The surface this nanobody covers on its target, a Streptomyces regulatory protein, is a patch of strands and neighbouring loops where small, greasy side chains lie beside charged ones. All structures and binding outcomes here are computational estimates, and none has been measured.

Target: MQGIPVDPTRLGRFMVVAPPTPRVTPEGEQRRDRDGRPQWVVAVAVRRPERRAEMVEIVVPGDPGAGLSEGMPVHLDDLECTFWAVGDRSGLSWRASAVTAVSASAAAGSSGGGRKSVASGGER

Starting nanobody: QVQLQESGGGLVQAGGSLRLSCAVSGITISGFFMYWYRQAPGKQRELVAIITSGGDTFYADSAKGRFTISRDNTKNTVYLQMDNLKPEDTAVYYCNARRGADSYWGQGTQVTVSS

Here is the predicted structure of the unmutated complex.
Amino acid sequence: MQGIPVDPTRLGRFMVVAPPTPRVTPEGEQRRDRDGRPQWVVAVAVRRPERRAEMVEIVVPGDPGAGLSEGMPVHLDDLECTFWAVGDRSGLSWRASAVTAVSASAAAGSSGGGRKSVASGGER
Amino acid sequence: QVQLQESGGGLVQAGGSLRLSCAVSGITISGFFMYWYRQAPGKQRELVAIITSGGDTFYADSAKGRFTISRDNTKNTVYLQMDNLKPEDTAVYYCNARRGADSYWGQGTQVTVSS
């Protein structure tokens, strides 16, 4: 099953609900991606205006950093969703190339500025 | 000193219900995210449910529709109502409290579901 790209801006807003943890085998060894980078899991809530918030667990390559704690809004880069099925069990798995905190350290131009009142509210 | 004490586990027939409690002392849970995890023999510990400090709830796919997490901040206690239990729900269930760098775990309560 190939990963399906997902536009995170169409899913909603994302907030950490559990801090990053290593993704481990049953033996306790951290799993690695095909490039040898250690895999981590970040649990995030997905909020949409007309829907109950839902949790997804995002697998990322490399340590996303100690700055991710519960309650923090985040961006997801290159979000993908994969359907899996084994026997009569099935589900969705999620991965991203990065999960990063929404930052007030704005670069020049349009970040955080303008008419985006919803975006300003999301930073609180 | 912080203590999280789980209770309410035990043996139950498939299709039955159990209510787990996590009584907390040494901290006030109102500012904490509260979690239930479980670990079956030979498997990794897995997240079951989350309740945020604001009361929003989230569930793992295996628990959706059957389990309900709740909190009572006046009693400093978190609950997990487990309905329609299945043999695959057999595990030790752990309570966890988190706020920033603070993370506290209970010792767990055994839940066993027989067919």

Numbering runs sequentially along each chain, without an antibody scheme. Initially, binder Phe33, Tyr35, Ile50 and Phe58 gather around target Val17. Binder Asp56 pairs with target Arg47, and the CDR3 backbone hydrogen-bonds to target Glu70. Each mutant is made from and compared with the reference, the best design so far. All edits are in the binder.

What does F33L+R99Y do?

Prediction: The mutant binds much more weakly. In the reference, CDR1's Phe33 rests against target Val17, Glu70 and Gly71, while the backbone of CDR3's Arg99 hydrogen-bonds to Glu70. Losing the ring or the positive charge could matter, but the mutant has no reliable placement to inspect.

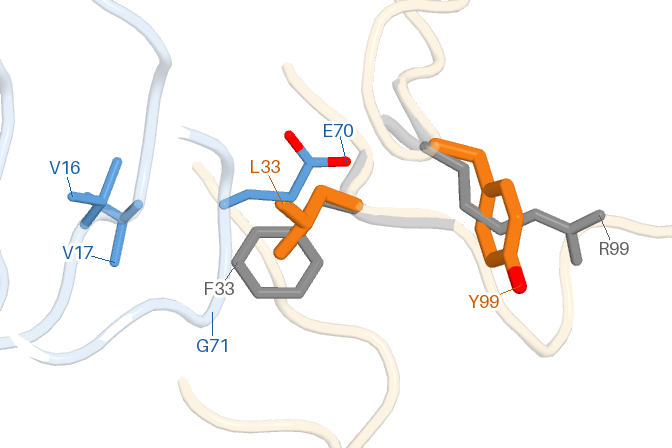
F33L+R99Y near target Val17, Glu70 and Gly71, with old side chains gray, new ones orange and target residues blue. Only one of the repeated predictions is pictured each time, with dashes for its possible hydrogen bonds; the text follows the consensus of the predictions, so the two can differ.

How does F58L+R98K fare?

Prediction: It binds more tightly and becomes the reference. In CDR2, Leu58 covers the same target residues as phenylalanine: Val17, Ala45, Ala53, Glu54 and Met55. The binder shifts, and Lys98 in CDR3 keeps arginine's contact with target Pro19 while adding a salt bridge to Glu70. Either the charge pair or leucine's compact shape may help.

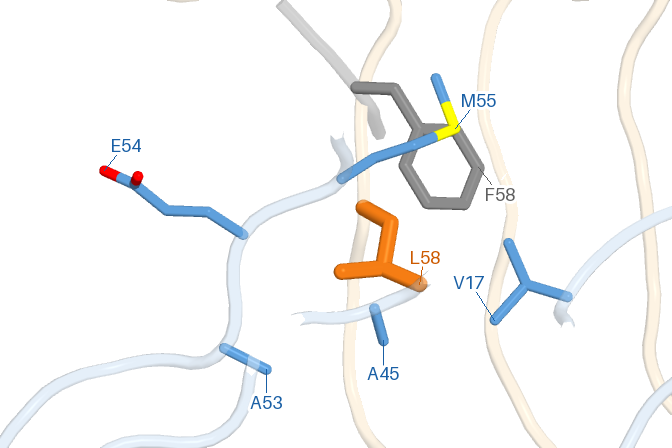
F58L beside target Val17, Ala45 and Met55.

What follows from Y35T+T52L+L58E+K98H?

Prediction: The complex is strongly destabilized. Binder Tyr35 normally hydrogen-bonds to the backbone of target Val17, probably beyond threonine's reach. Glu58 would bring charge into a greasy patch, and the mostly neutral His98 is a poor partner for target Glu70. With the mutant's position uncertain, these remain inferences.

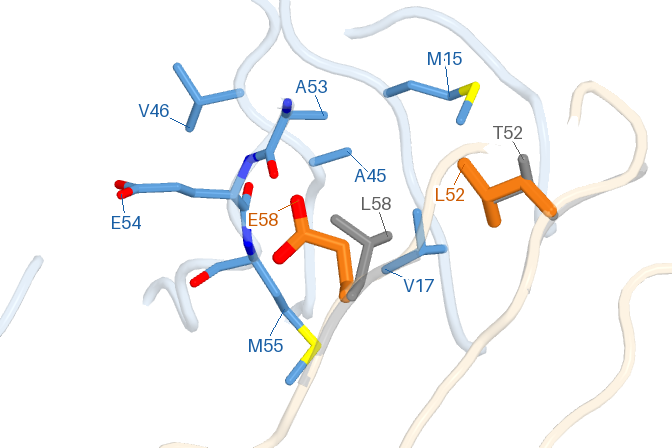
L58E+T52L near target Met15, Val17 and Met55.

What about T57R alone?

Prediction: Binding tightens, and the edit joins the reference. Both threonine and arginine at this CDR2 position only graze target Ala53. The binder's position shifts, but the contacts do not explain the gain.

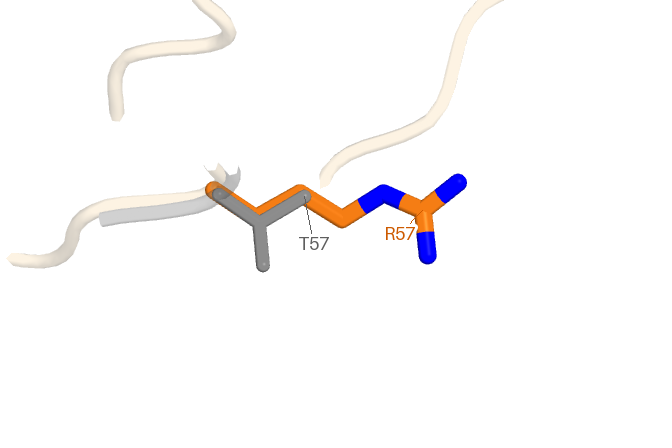
T57R, with no target residue close enough to be drawn.

How does the complex respond to F33Y+Y35Q+D56E+G100Y?

Prediction: It becomes far less stable. No dependable arrangement emerges. Gln35 gives up the ring that lies against target Ala18, Glu56 lengthens the side chain paired with target Arg47, and Tyr100 adds bulk where the binder backbone meets target Glu70. No single edit can be blamed.

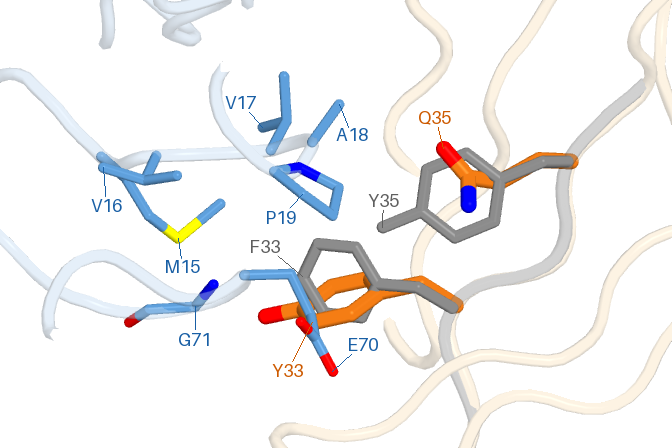
F33Y+Y35Q near target Val17, Ala18 and Glu70.

What happens with R99N+G100R?

Prediction: Binding weakens sharply. In the reference, Arg99 only brushes target Glu70, and Gly100 supplies the backbone hydrogen bond. Moving the arginine one place along may disturb the shape of CDR3, though the mutant is too uncertainly placed to tell.

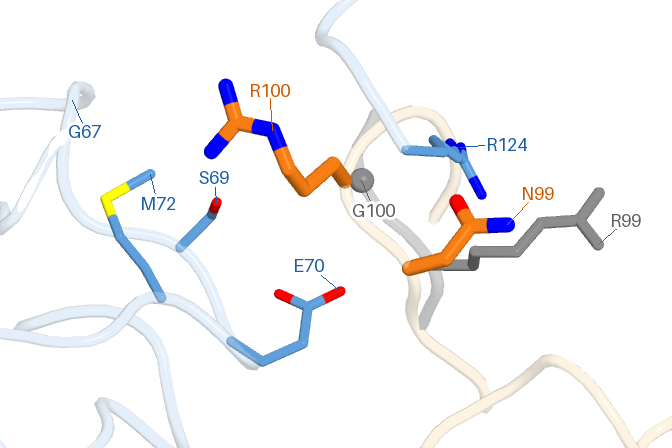
R99N+G100R near target Ser69, Glu70 and Met72.

What is the effect of F33K+R99K?

Prediction: This mutant binds far more weakly. Lys99 preserves a positive charge, but Lys33 replaces a ring lying against target Met15, Val17, Glu70 and Gly71. Charge beside those greasy side chains may be costly, although the model offers no trustworthy new contacts.

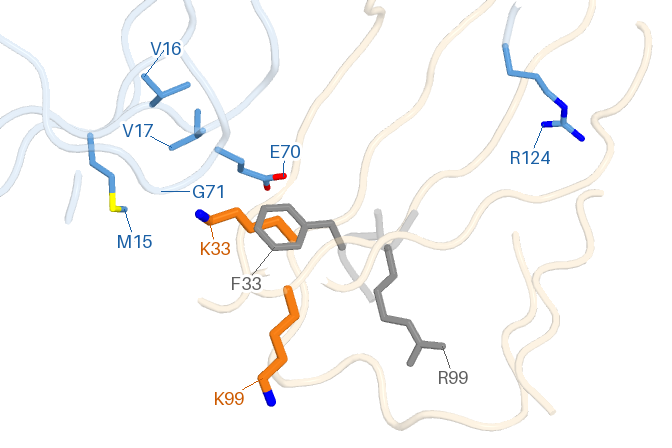
F33K+R99K near target Met15, Val17 and Glu70.

How does R99G alone compare?

Prediction: It greatly destabilizes the complex. Gly99 makes no lasting target contact, the binder shifts, and its Lys98 loses the salt bridge to target Glu70. Although Arg99 hardly meets the target, it may hold CDR3 in a useful shape that flexible glycine cannot maintain.

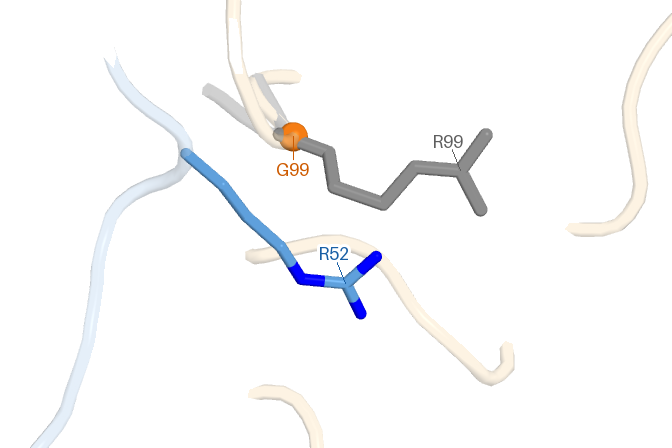
R99G near target Arg52.

What comes of D56S+Y59N?

Prediction: The mutant binds much more weakly. It cannot be placed with confidence. Short, neutral Ser56 cannot reproduce aspartate's salt bridge to target Arg47, a plausible cause. Binder Tyr59 only skims target Met55, but its replacement could also unsettle CDR2.

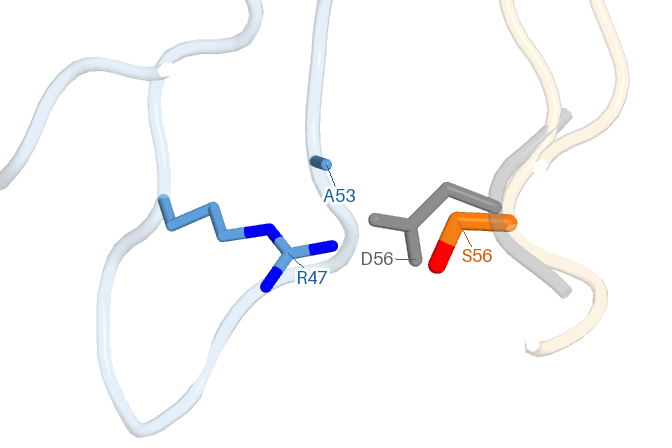
D56S beside target Arg47 and Ala53.

How does Y35I+I50Y+D56P+L58F turn out?

Prediction: The complex loses much of its stability. Ile35 lacks the hydroxyl for bonding to the target backbone, and Pro56 lacks the charge for target Arg47. Rings at binder positions 50 and 58 might also crowd target Val17. No clear binding arrangement is available to separate these effects.

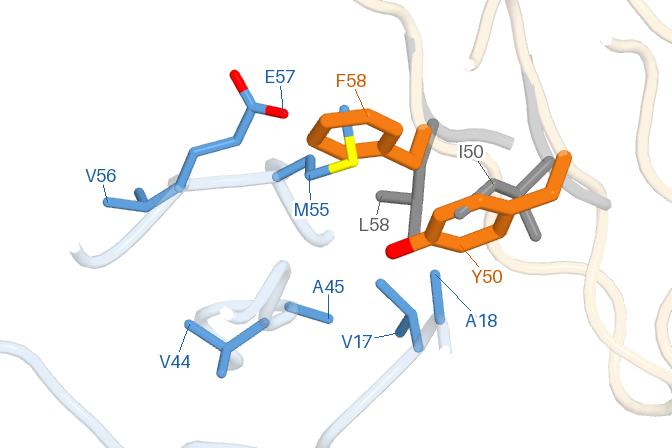
I50Y+L58F near target Val17, Ala45 and Met55.

And L58F+K98H+R99I+G100A?

Prediction: Binding is far weaker. Besides restoring the ring at position 58, the edits strip positive charge from the CDR3 stretch facing target Glu70. Losing the Lys98 salt bridge is a reasonable suspect, though the new contacts are unresolved.

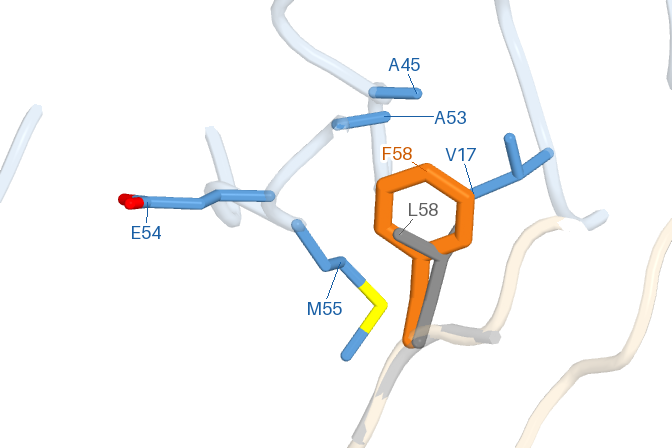
L58F beside target Val17, Ala53 and Met55.

What does T52V+L58G change?

Prediction: It destabilizes the complex severely. Valine is about the size of binder Thr52, which lies at the fringe of target Met15, Val17 and Arg47. Gly58 removes a whole side chain from the patch around target Val17 and Met55, probably leaving a gap, and the binder finds no convincing placement.

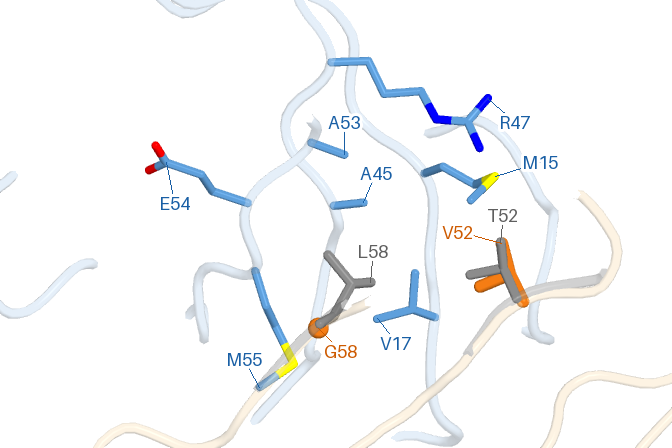
T52V+L58G near target Val17, Arg47 and Met55.

Where does F32Y+F33Y+K98R+G100S lead?

Prediction: The mutant binds more tightly, and all its edits enter the reference. Position 32 has no persistent target contact before or after. Tyr33 stays against target Val17 and Glu70 but leaves Met15 and Gly71. Arg98 retains the salt bridge to Glu70, and Ser100 the backbone hydrogen bond. These conservative edits preserve the main interactions, but the contacts do not reveal the source of the gain.

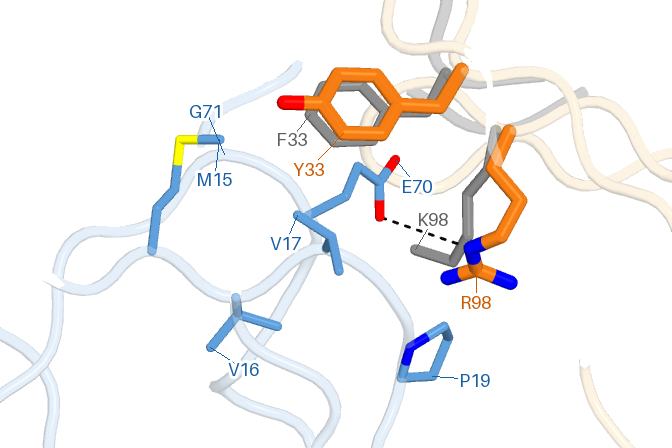
F33Y+K98R near target Val17, Pro19 and Glu70.

What results from Y33W+Y35W?

Prediction: Binding becomes much weaker. Both binder tyrosines meet target Val17, and tryptophans may be too bulky there. Trp35 also lacks the hydroxyl that suits the target backbone. The model gives no credible arrangement to check this against.

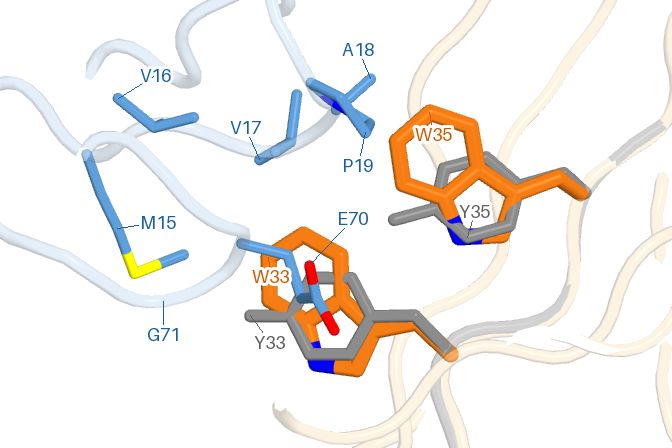
Y33W+Y35W near target Val17, Ala18 and Glu70.

How does Y33F+L58F perform?

Prediction: The complex is greatly destabilized. Phe33 touches target Glu70 and Gly71 but loses Val17, while Phe58 keeps leucine's contacts and adds target Met55. Touching more residues need not mean fitting better: the larger side chain at 58 may ease CDR1 away from Val17.

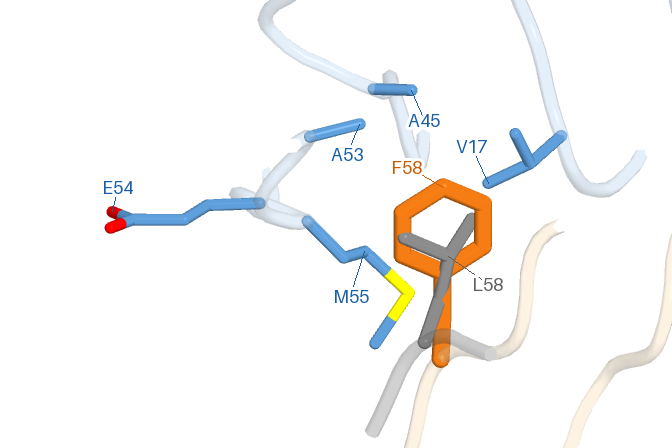
L58F beside target Val17, Ala45 and Met55.

What about G31N+L58F+R99K+S100G?

Prediction: This mutant binds more weakly. Asn31, like glycine, makes no regular target contact, and the backbones of Lys99 and Gly100 both hydrogen-bond to target Glu70. Phe58 again reaches target Met55, and binder Tyr33, though unedited, loses target Val17. The repeated pattern suggests that leucine fits better, although this edit is never isolated.

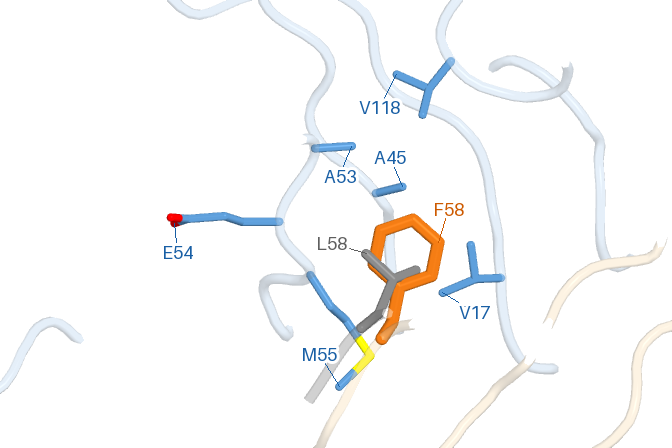
L58F near target Val17, Glu54 and Met55.

What is the outcome of D56T+S100I?

Prediction: The complex is far less stable, with no well-defined arrangement. Thr56 gives up the salt bridge to target Arg47, and branched Ile100 may hinder the backbone's approach to target Glu70. The reference stands.

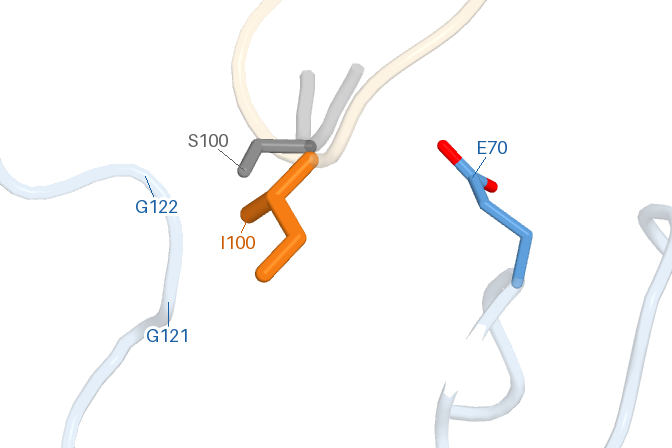
S100I beside target Glu70.

The best design overall differs from the start by F32Y+F33Y+T57R+F58L+G100S, with position 98 back to arginine. It is predicted to bind much more tightly than the starting nanobody, through a confidently modelled interface.

Final nanobody: QVQLQESGGGLVQAGGSLRLSCAVSGITISGYYMYWYRQAPGKQRELVAIITSGGDRLYADSAKGRFTISRDNTKNTVYLQMDNLKPEDTAVYYCNARRSADSYWGQGTQVTVSS

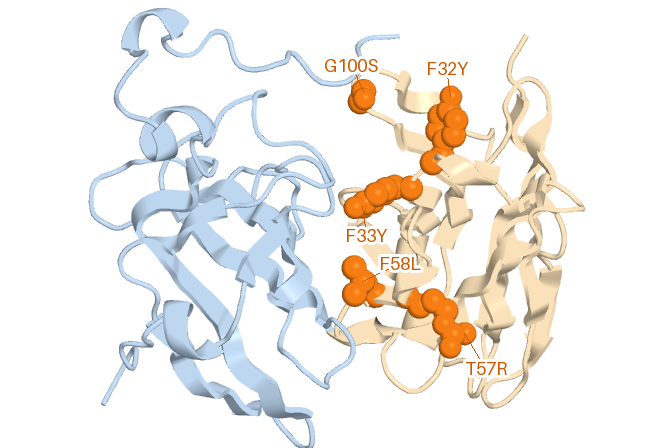
The whole final complex, with the target pale blue, the binder pale orange and side chains that differ from the start as orange spheres.

For this target, the predictions favor a snug, largely hydrophobic cover over Val17. The binder supplies it with an aromatic ring at 33, tyrosine at 35 for the backbone hydrogen bond, isoleucine at 50 and leucine at 58. Framework residues Gln44 and Leu47 extend the interface to target Val24 and Met55.

Around this core, they favor complementary charges: binder Asp56 for target Arg47, and arginine or lysine at 98 for target Glu70. Glycine or serine at 100 lets the backbone reach Glu70 too. Binder Arg57 and Arg99 are worth keeping despite their faint contacts, as each is supported by a single-edit comparison.

The predictions argue against glycine at 99 and, less firmly because the edits come in groups, against replacing Tyr35 or Asp56, adding bulk at 100, or putting charge, gaps or oversized rings around target Val17.